Biochemist: A helix-borne phenylalanine stands out in this site on methyltransferase-like 26 from Xenopus tropicalis. The binder is a nanobody, numbered sequentially along its chain.

The target is: MLVAAAADRNKGPILEVLQQYVDPAAPKVRALEVASGTGQHCAHFAQALPNLHLVPSELDPHSRQSISAYISHWSLSNVEQPRTLDSSKSWETWGFSPNSLHLIICINMIHITEPSCTQGLFKGAGHLLMPGGVLFTYGPYSVNGILTPQSNVDFNISLKRRNPAWGIWDTSDLQNLATTCGMSLERMVDMPANNKCLIFRKK

The starting nanobody is: EVQLVESGGGLVQPGRSLTLSCAASGFTISDYTMGWYRQAPGKQRELVAAIFLGSTYYADSVKGRFTISRDNAKNSIYLQMNSLRPEDTALYYCAAEYNDYSPAYWGQGTQVTVSS

Predicted starting complex, target first:
């Protein structure tokens, strides 16, 4: 089982927001996690939310092995084995029916990936979420062209130095992308460590 | 030029206390998540404690025994380690993180050894 220190710190605060979008009265809430990383988030959410039925995913096979280890270690009956998923590929290849998911979760992917991965995430969410379903994202974002505080400015510079195609996205650009995919930015929640949750709702 | 310099490590008996210090230069710590990590021989580096503004995080293994604090005027963070145990023996690192996702800067580490 791989351990990312960031996931240990943010899983609790993220769950506090995420649980607001998992109706406790619903018998089953179906969710896909894109870029599940080590599996720490999906394990934490599944333990806390018994009616959440979660499909984790990762492109990296070492990460998928880690996710499977978390499922086995905690005997999680509400988590499927991780799928191989590249969000830059057509959503038809992801293995889900249109309008079949209540929730899609993406934590710390958008700023550290090619733009095609983000575009694919939103396009996939637009097709795979049922009406009223939610795309839930977490990470650093700029707002109306303004990136704060200085540590986020420095982070964005470091990302672009590693790959010129990477970088922190602005909430207005994500809202425009969401609109083209039949979704709208419903809520923006300030999070510890200069991050935000962005919640996009499918019509 | 960015530097993080740890101090305060040493050899102590079980049940005793130590205070680690980390002085930062070349950046202002108040914008960053600041943290203490440790690495025991043959183990992976693990997060011990972190602080961002008024919010703190502690690993379960140290909750109630360790306290992280910050002094912005001195551009420094501290780790008060009480009720030390042999399993706390490790090389302790100060770190600055852009956010809760990506480390920016690391110190060289200070050794803490808890032994009779």
């Amino acid at each position: 089982m791989l351990v990312a220190a960031a996931a240990d710190r943010n899983k609790g605060p993220i769950l506090e927001v995420l649980q607001q979008y998992v109706d406790p009265a619903a018998p089953k809430v179906r969710a896909l996690e894109v870029a599940s990383g080590t599996g720490q988030h999906c394990a934490h959410f599944a333990q806390a939310l018994p009616n959440l039925h979660l499909v984790p995913s990762e492109l990296d096979p070492h990460s998928r092995q880690s996710i499977s280890a978390y499922i086995s270690h905690w005997s999680l009956s509400n988590v499927e084995q991780p799928r191989t998923l590249d969000s830059s590929k057509s959503w038809e290849t992801w293995g889900f029916s249109p309008n079949s998911l209540h929730l899609i979760i993406c934590i710390n992917m958008i700023h550290i990936t090619e733009p095609s991965c983000t575009q694919g995430l939103f396009k996939g969410a637009g097709h795979l979420l049922m009406p009223g379903g939610v795309l839930f994202t977490y990470g650093p974002y700029s707002v109306n062209g303004i990136l704060t505080p200085q540590s986020n400015v420095d982070f964005n510079i470091s990302l672009k130095r590693r790959n010129p195609a990477w970088g922190i996205w602005d909430t207005s650009d994500l809202q425009n992308l969401a609109t083209t995919c039949g979704m709208s930015l419903e809520r923006m929640v300030d999070m510890p460590a200069n991050n935000k949750c962005l919640i996009f709702r499918k019509k | 030029e960015v530097q993080l310099v740890e101090s305060g490590g040493g050899l102590v008996q079980p049940g005793r206390s130590l205070t680690l210090s980390c002085a930062a230069s070349g950046f202002t710590i108040s914008d960053y998540t600041m943290g203490w990590y440790r690495q025991a021989p043959g183990k992976q580096r693990e997060l011990v404690a972190a602080i961002f503004l008024g919010s703190t995080y502690y690993a379960d293994s140290v909750k109630g025994r360790f306290t992280i604090s910050r002094d912005n005027a001195k551009n420094s963070i501290y780790l008060q380690m009480n009720s030390l145990r042999p399993e706390d023996t490790a090389l302790y690192y100060c770190a600055a993180e852009y956010n809760d996702y990506s480390p920016a800067y690391w110190g060289q580490g200070t050794q803490v050894t808890v032994s009779s």

Structural biologist: That is the target's Phe155, near its Ser151 and Asp154. The site also includes helical Arg9 and Asn10 and a strand-and-loop stretch from Asp190 to Asn195. All structures and outcomes here are computed predictions, so real binding may differ.

Biochemist: Would you expect Tyr98→Val, in the binder's CDR3 loop, to destabilise the complex?

Structural biologist: Yes, it is likely destabilised, so the start remains the running best. Tyr98 lies against the target's Asp154, Phe155 and Ser158, and its backbone hydrogen-bonds to Ser151. With valine, no reliable binding arrangement emerges, perhaps because this design depends on the ring's reach.

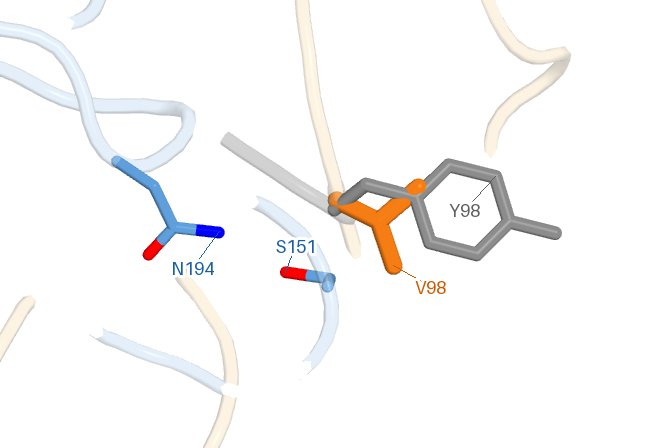
Tyr98→Val near target Ser151 and Asn194, with the old binder overlaid on the new pose, the old side chain gray, the new orange and target residues blue. In every panel, a dashed line is a polar contact in that particular model; the text follows the consensus of the predictions, so the two can differ.

Biochemist: How should Phe52→Asp in CDR2, with Asn99→Gly in CDR3, rank against the running best?

Structural biologist: Far above it in the predictions, and both swaps carry forward. Phe52 rests on the target's Pro192, Ala193 and Asn194; aspartate keeps the proline contact and hydrogen-bonds to Ala193's backbone. Asn99 leans on target Ala193, which glycine only grazes. The new bond may help, as may a less crowded CDR3, but their effects are not separated.

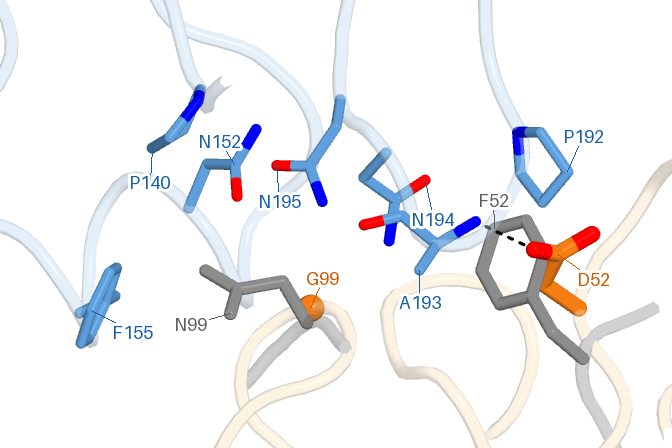
Phe52→Asp and Asn99→Gly with target Phe155, Pro192, Ala193 and Asn194.

Biochemist: How do Glu97→Leu, Tyr98→Val and Ser102→Ile, all in CDR3, alter recognition?

Structural biologist: Predicted recognition improves, making this the running best. Leu97 gives up glutamate's salt bridge to target Arg9. However, Val98 sits against the target's Ser151 and Phe155, and Ile102 reaches Phe155 where serine had no lasting contact. Branched hydrocarbon around that ring plausibly compensates. Valine fares badly alone in the starting design, so its effect seems to depend on its neighbours.

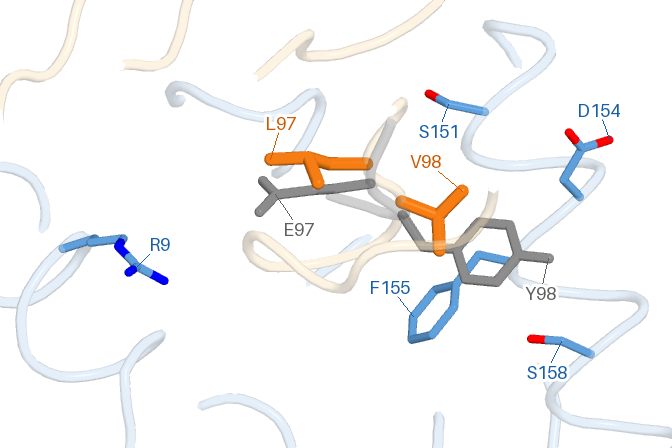
Tyr98→Val and Glu97→Leu with target Arg9, Ser151 and Phe155.

Biochemist: Would Thr33→His in CDR1, with Leu97→Met, destabilise the complex?

Structural biologist: Yes, that is the expectation. Histidine presses on target Ala193, which threonine only brushes, while methionine, like leucine, hardly reaches target Ser151. The binder's Asp100 loses contact with target Ala6, but backbone hydrogen bonds appear elsewhere, so the contacts offer no clear explanation.

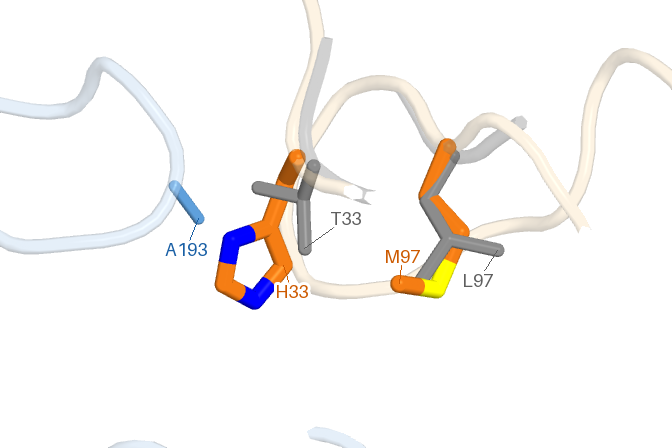
Thr33→His and Leu97→Met with target Ala193.

Biochemist: Where does a candidate with Ser55→Gly in CDR2, plus Asn at 99 (Gly99→Asn) and Tyr101→Gly in CDR3, rank?

Structural biologist: Below the running best, as modelled. Asn99 gains contact with target Phe155, but position 55 loses its light touch on Pro192, and Gly101 cannot replace tyrosine against the target's Arg9 and Ala193. Lost packing or crowding at 99 could be responsible.

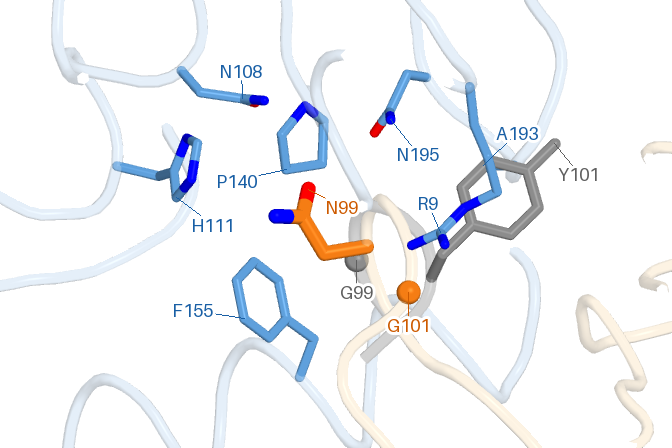
Gly99→Asn and Tyr101→Gly with target Arg9, Phe155 and Ala193.

Biochemist: What does Thr33→Ala alone do to recognition?

Structural biologist: It is predicted to worsen. Alanine loses threonine's faint contacts with the target's Ala193 and Asn194, while binder Tyr105 settles against target Asp154. These small changes explain little; threonine may help shape CDR1.

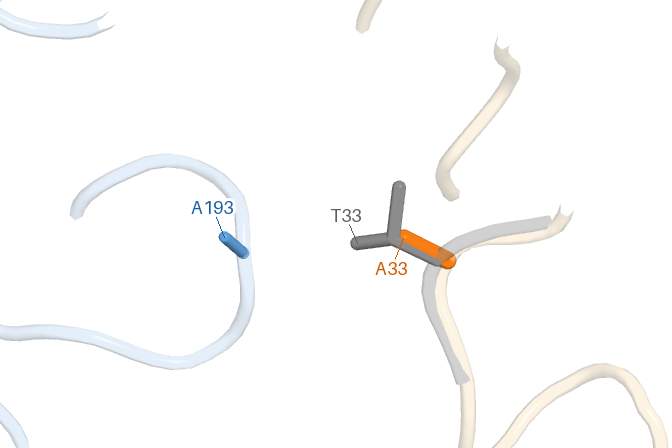
Thr33→Ala beside target Ala193.

Biochemist: Would you expect Thr33→Asn, Asp100→Tyr and Tyr101→Leu to destabilise the complex?

Structural biologist: Yes, severely, and the prediction cannot place the binder with confidence. In the running best, CDR3's Asp100 hydrogen-bonds to the target's Asn10, Asn108, Tyr138 and Asn195. A bulky tyrosine is unlikely to reproduce that carboxylate network, though the other swaps may contribute.

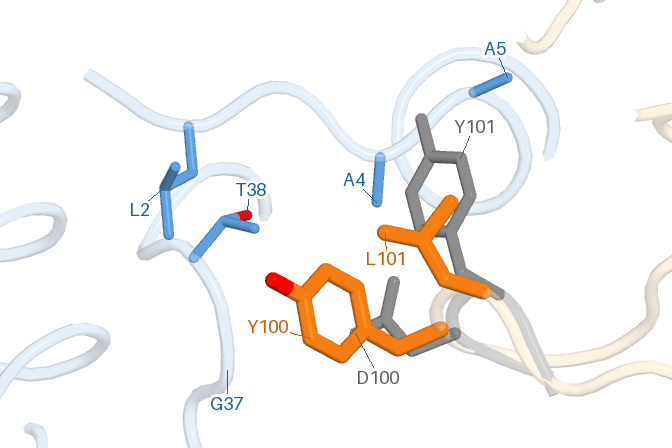
Asp100→Tyr and Tyr101→Leu, with the old binder overlaid on the new pose, near target Leu2, Ala4 and Ala5.

Biochemist: How should Tyr101→Phe rank?

Structural biologist: About level in predicted binding, so the running best keeps tyrosine. Phenylalanine still lies against target Arg9, though no longer Ala193, and binder Tyr57 gains a hydrogen bond to that arginine. The hydroxyl at 101 appears dispensable.

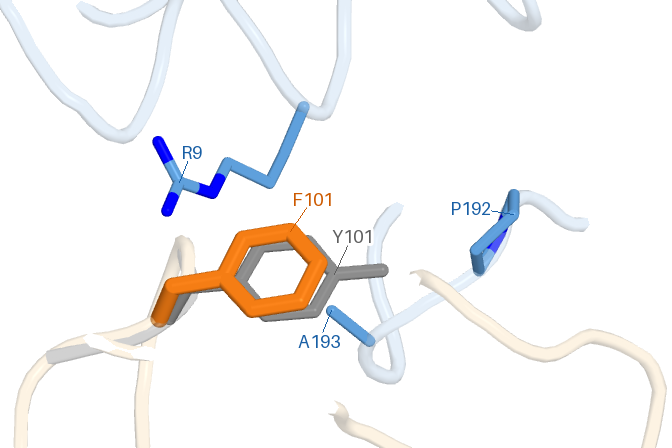
Tyr101→Phe with target Arg9, Pro192 and Ala193.

Biochemist: How does Gly99→Arg alter recognition?

Structural biologist: Modelled recognition worsens sharply, leaving no dependable pose. Glycine skims the target's Phe155, Ala193 and Asn195. A long, charged side chain probably cannot fit there without displacing CDR3.

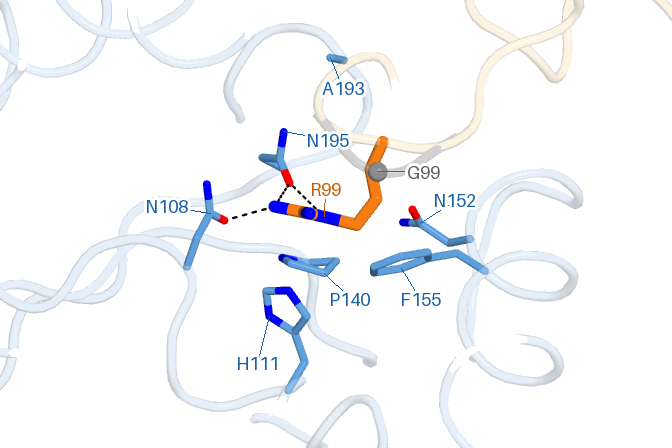
Gly99→Arg among target Pro140, Phe155, Ala193 and Asn195.

Biochemist: Would Val98→Tyr, Gly99→Asn and Ile102→Thr make the complex less stable?

Structural biologist: Much less, according to the prediction. Tyr98 trades target Ser151 for Asp154, and Asn99 nestles against the target's Pro140 and Phe155, hydrogen-bonding to Asn195. But Thr102 loses Phe155, and binder Tyr32 stops packing against target Gln150 and Asp154. The new contacts may come at their neighbours' expense.

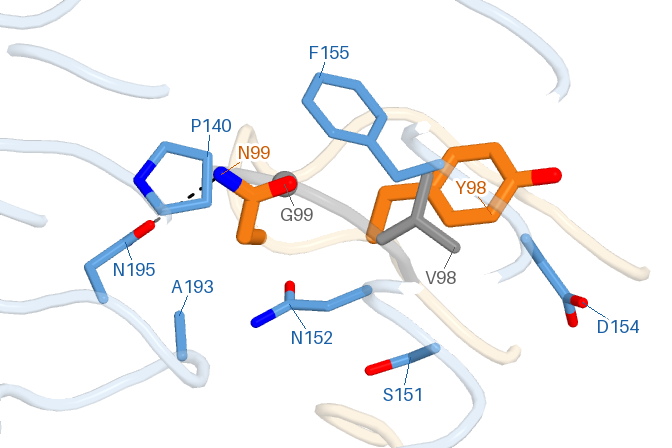
Gly99→Asn and Val98→Tyr with target Pro140, Asp154, Phe155 and Asn195.

Biochemist: Where do Val98→Tyr and Gly99→Asn rank when combined with Tyr101→Met?

Structural biologist: Far below the running best in computed binding. Tyr98 and Asn99 make much the same contacts as just described, and Met101 keeps target Arg9 but loses Ala193. Binder Tyr32 again loses packing, and binder Tyr105 loses its hydrogen bond to target Asp154. Keeping Ile102 is evidently not enough here.

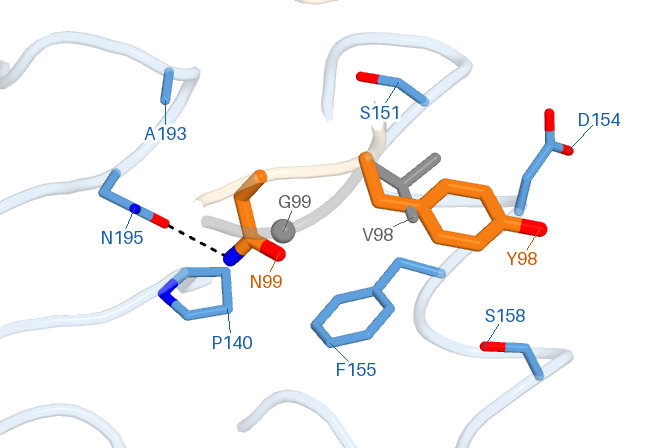
Gly99→Asn and Val98→Tyr with target Ser151, Asp154, Phe155 and Asn195.

Biochemist: What happens to recognition with Gly99→Leu?

Structural biologist: It is expected to worsen greatly. Glycine's light contacts around target Phe155 give way to an uncertain placement of the binder. Since uncharged leucine fares like arginine, bulk or lost backbone freedom is a likelier cause than charge.

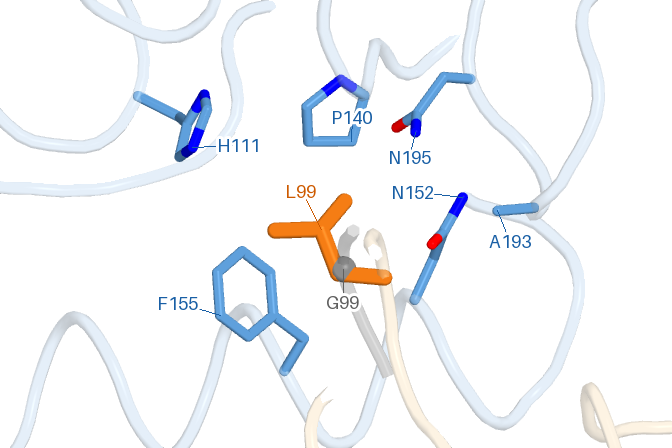
Gly99→Leu among target Pro140, Asn152, Phe155 and Asn195.

Biochemist: Would Gly99→Phe with Asp100→Leu destabilise the complex?

Structural biologist: Yes, likely by a wide margin, and no trustworthy pose emerges. Phenylalanine adds bulk at 99, while leucine's side chain cannot make aspartate's hydrogen bonds to the target's asparagines and Tyr138. Either swap could be responsible.

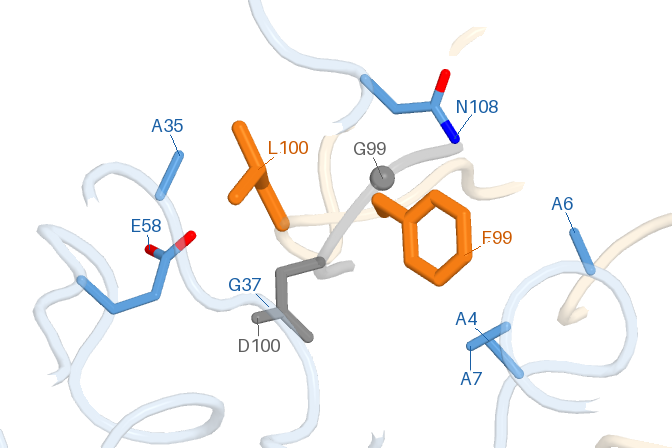
Asp100→Leu and Gly99→Phe, with the old binder overlaid on the new pose, near target Ala6, Glu58 and Asn108.

Biochemist: How should Leu97→Glu, Val98→Tyr and Gly99→Asn rank together?

Structural biologist: The prediction puts them below the running best. Glu97 restores the salt bridge to target Arg9, Tyr98 regains target Asp154 and Ser158, and Asn99 hydrogen-bonds to the target's Asn152, Asn195 and loop backbone. Yet binder Tyr32 loses packing against Asp154, and Asp100 against target Ala6. Extra polar bonds may not repay the cost of shedding water and shifting neighbours.

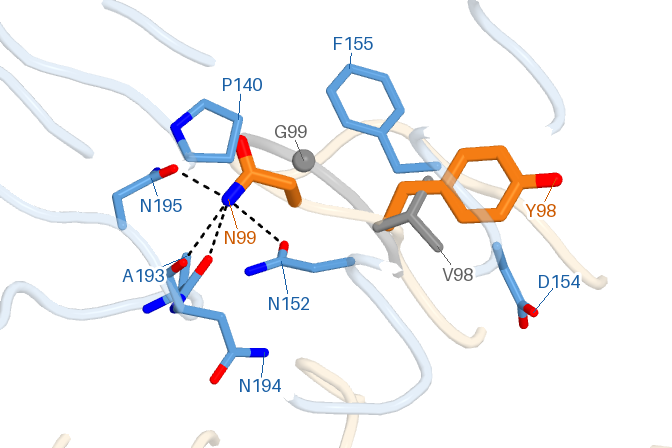
Gly99→Asn and Val98→Tyr with target Asn152, Asp154, Phe155 and Asn195.

Biochemist: How do Gly99→Asn, Tyr101→Gly and Ile102→Thr alter recognition?

Structural biologist: Predicted recognition falls steeply. Asn99 again bonds to the target's Asn152 and Asn195, but Gly101 scarcely reaches target Arg9, Thr102 leaves Phe155, and binder Val98 loses Ser151. The earlier candidate with Ser55→Gly in place of Ile102→Thr suffers less, which suggests that isoleucine matters.

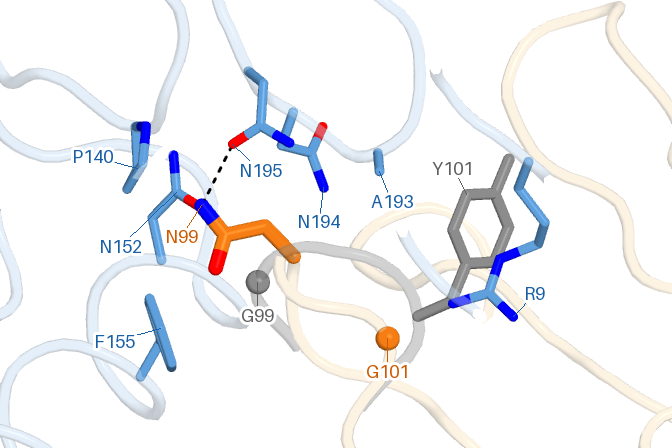
Gly99→Asn and Tyr101→Gly with target Arg9, Asn152, Phe155 and Asn195.

Biochemist: Would you expect Asp52→Trp to destabilise the complex?

Structural biologist: Yes, modelled stability drops. Tryptophan spreads across the target from Met191 to Asn194 and hydrogen-bonds to Asn194, but forfeits aspartate's bond to the Ala193 backbone. This spot seems to prefer a small polar partner to broad coverage.

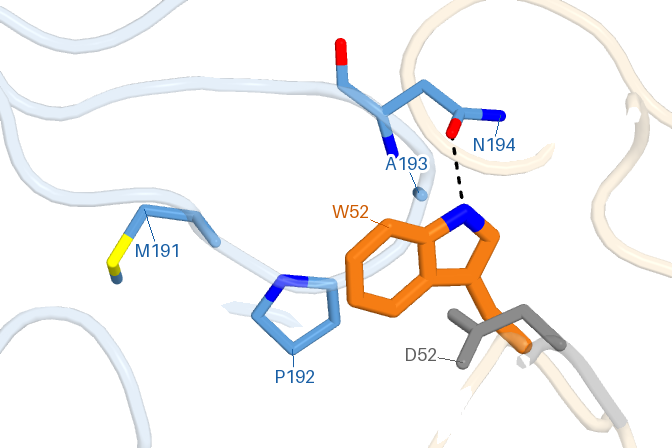
Asp52→Trp with target Met191, Pro192, Ala193 and Asn194.

Biochemist: Where does Gly54→Leu, in CDR2, rank?

Structural biologist: Slightly above the running best in predicted binding, so it carries forward. Glycine has no persistent target contact, whereas leucine reaches Asp190 and Met191 on the target's strand. Burying a little more surface plausibly explains the modest gain.

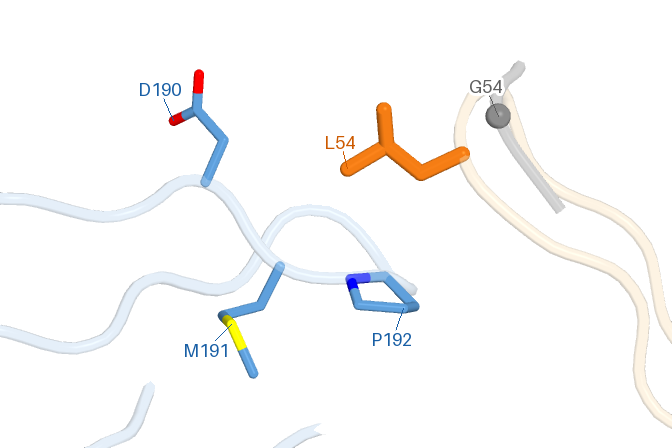
Gly54→Leu with target Asp190, Met191 and Pro192.

Biochemist: What do Tyr32→His and Thr33→Met in CDR1, with Asp52→Leu, do to recognition?

Structural biologist: It is predicted to be far poorer, with no convincing pose. Tyr32 ordinarily lies along the target's Gln150, Ser151 and Asp154, hydrogen-bonding to the aspartate. Histidine may fall short, and leucine cannot supply Asp52's bond to target Ala193. Each swap's share, including methionine's, is unresolved.

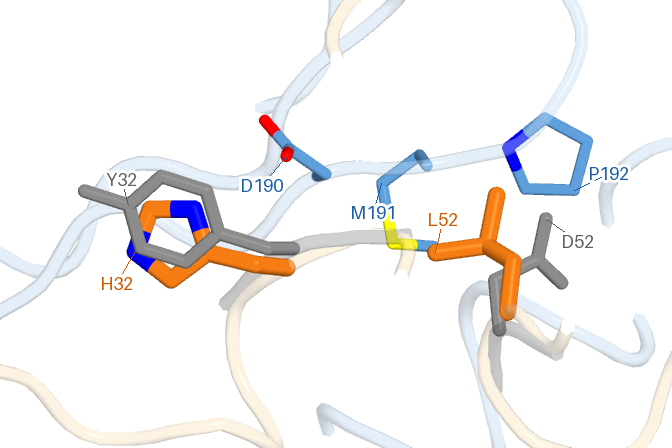
Tyr32→His and Asp52→Leu, with the old binder overlaid on the new pose, near target Asp190, Met191 and Pro192.

Biochemist: Which candidate is best overall?

Structural biologist: The one carrying Phe52→Asp, Gly54→Leu, Glu97→Leu, Tyr98→Val, Asn99→Gly and Ser102→Ile. It ranks far above the start, with a confidently predicted interface.

Its sequence is: EVQLVESGGGLVQPGRSLTLSCAASGFTISDYTMGWYRQAPGKQRELVAAIDLLSTYYADSVKGRFTISRDNAKNSIYLQMNSLRPEDTALYYCAALVGDYIPAYWGQGTQVTVSS

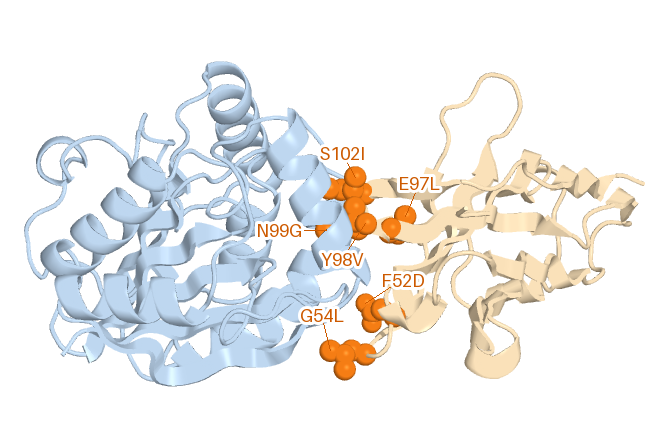
The whole final complex, with the target pale blue, the binder pale orange and side chains that differ from the start as orange spheres.

Biochemist: So what does this target want from a binder?

Structural biologist: In CDR3, the predictions favor aspartate at 100, bonding to the target's Asn10, Asn108, Tyr138 and Asn195, with glycine beside it at 99. In that setting they favor branched hydrophobic residues at 98 and 102 around target Phe155, and either tyrosine or phenylalanine at 101 against target Arg9. A salt bridge from 97 appears unnecessary.

In CDR1, they favor keeping Thr33, and Tyr32 against target Asp154. In CDR2, they favor aspartate at 52 for the target's Ala193 backbone and, mildly, leucine at 54 against its strand. They argue against bulk at 99, tryptophan at 52, and combinations that remove Asp100 or strip the packing from 101 and 102, even when new hydrogen bonds form nearby.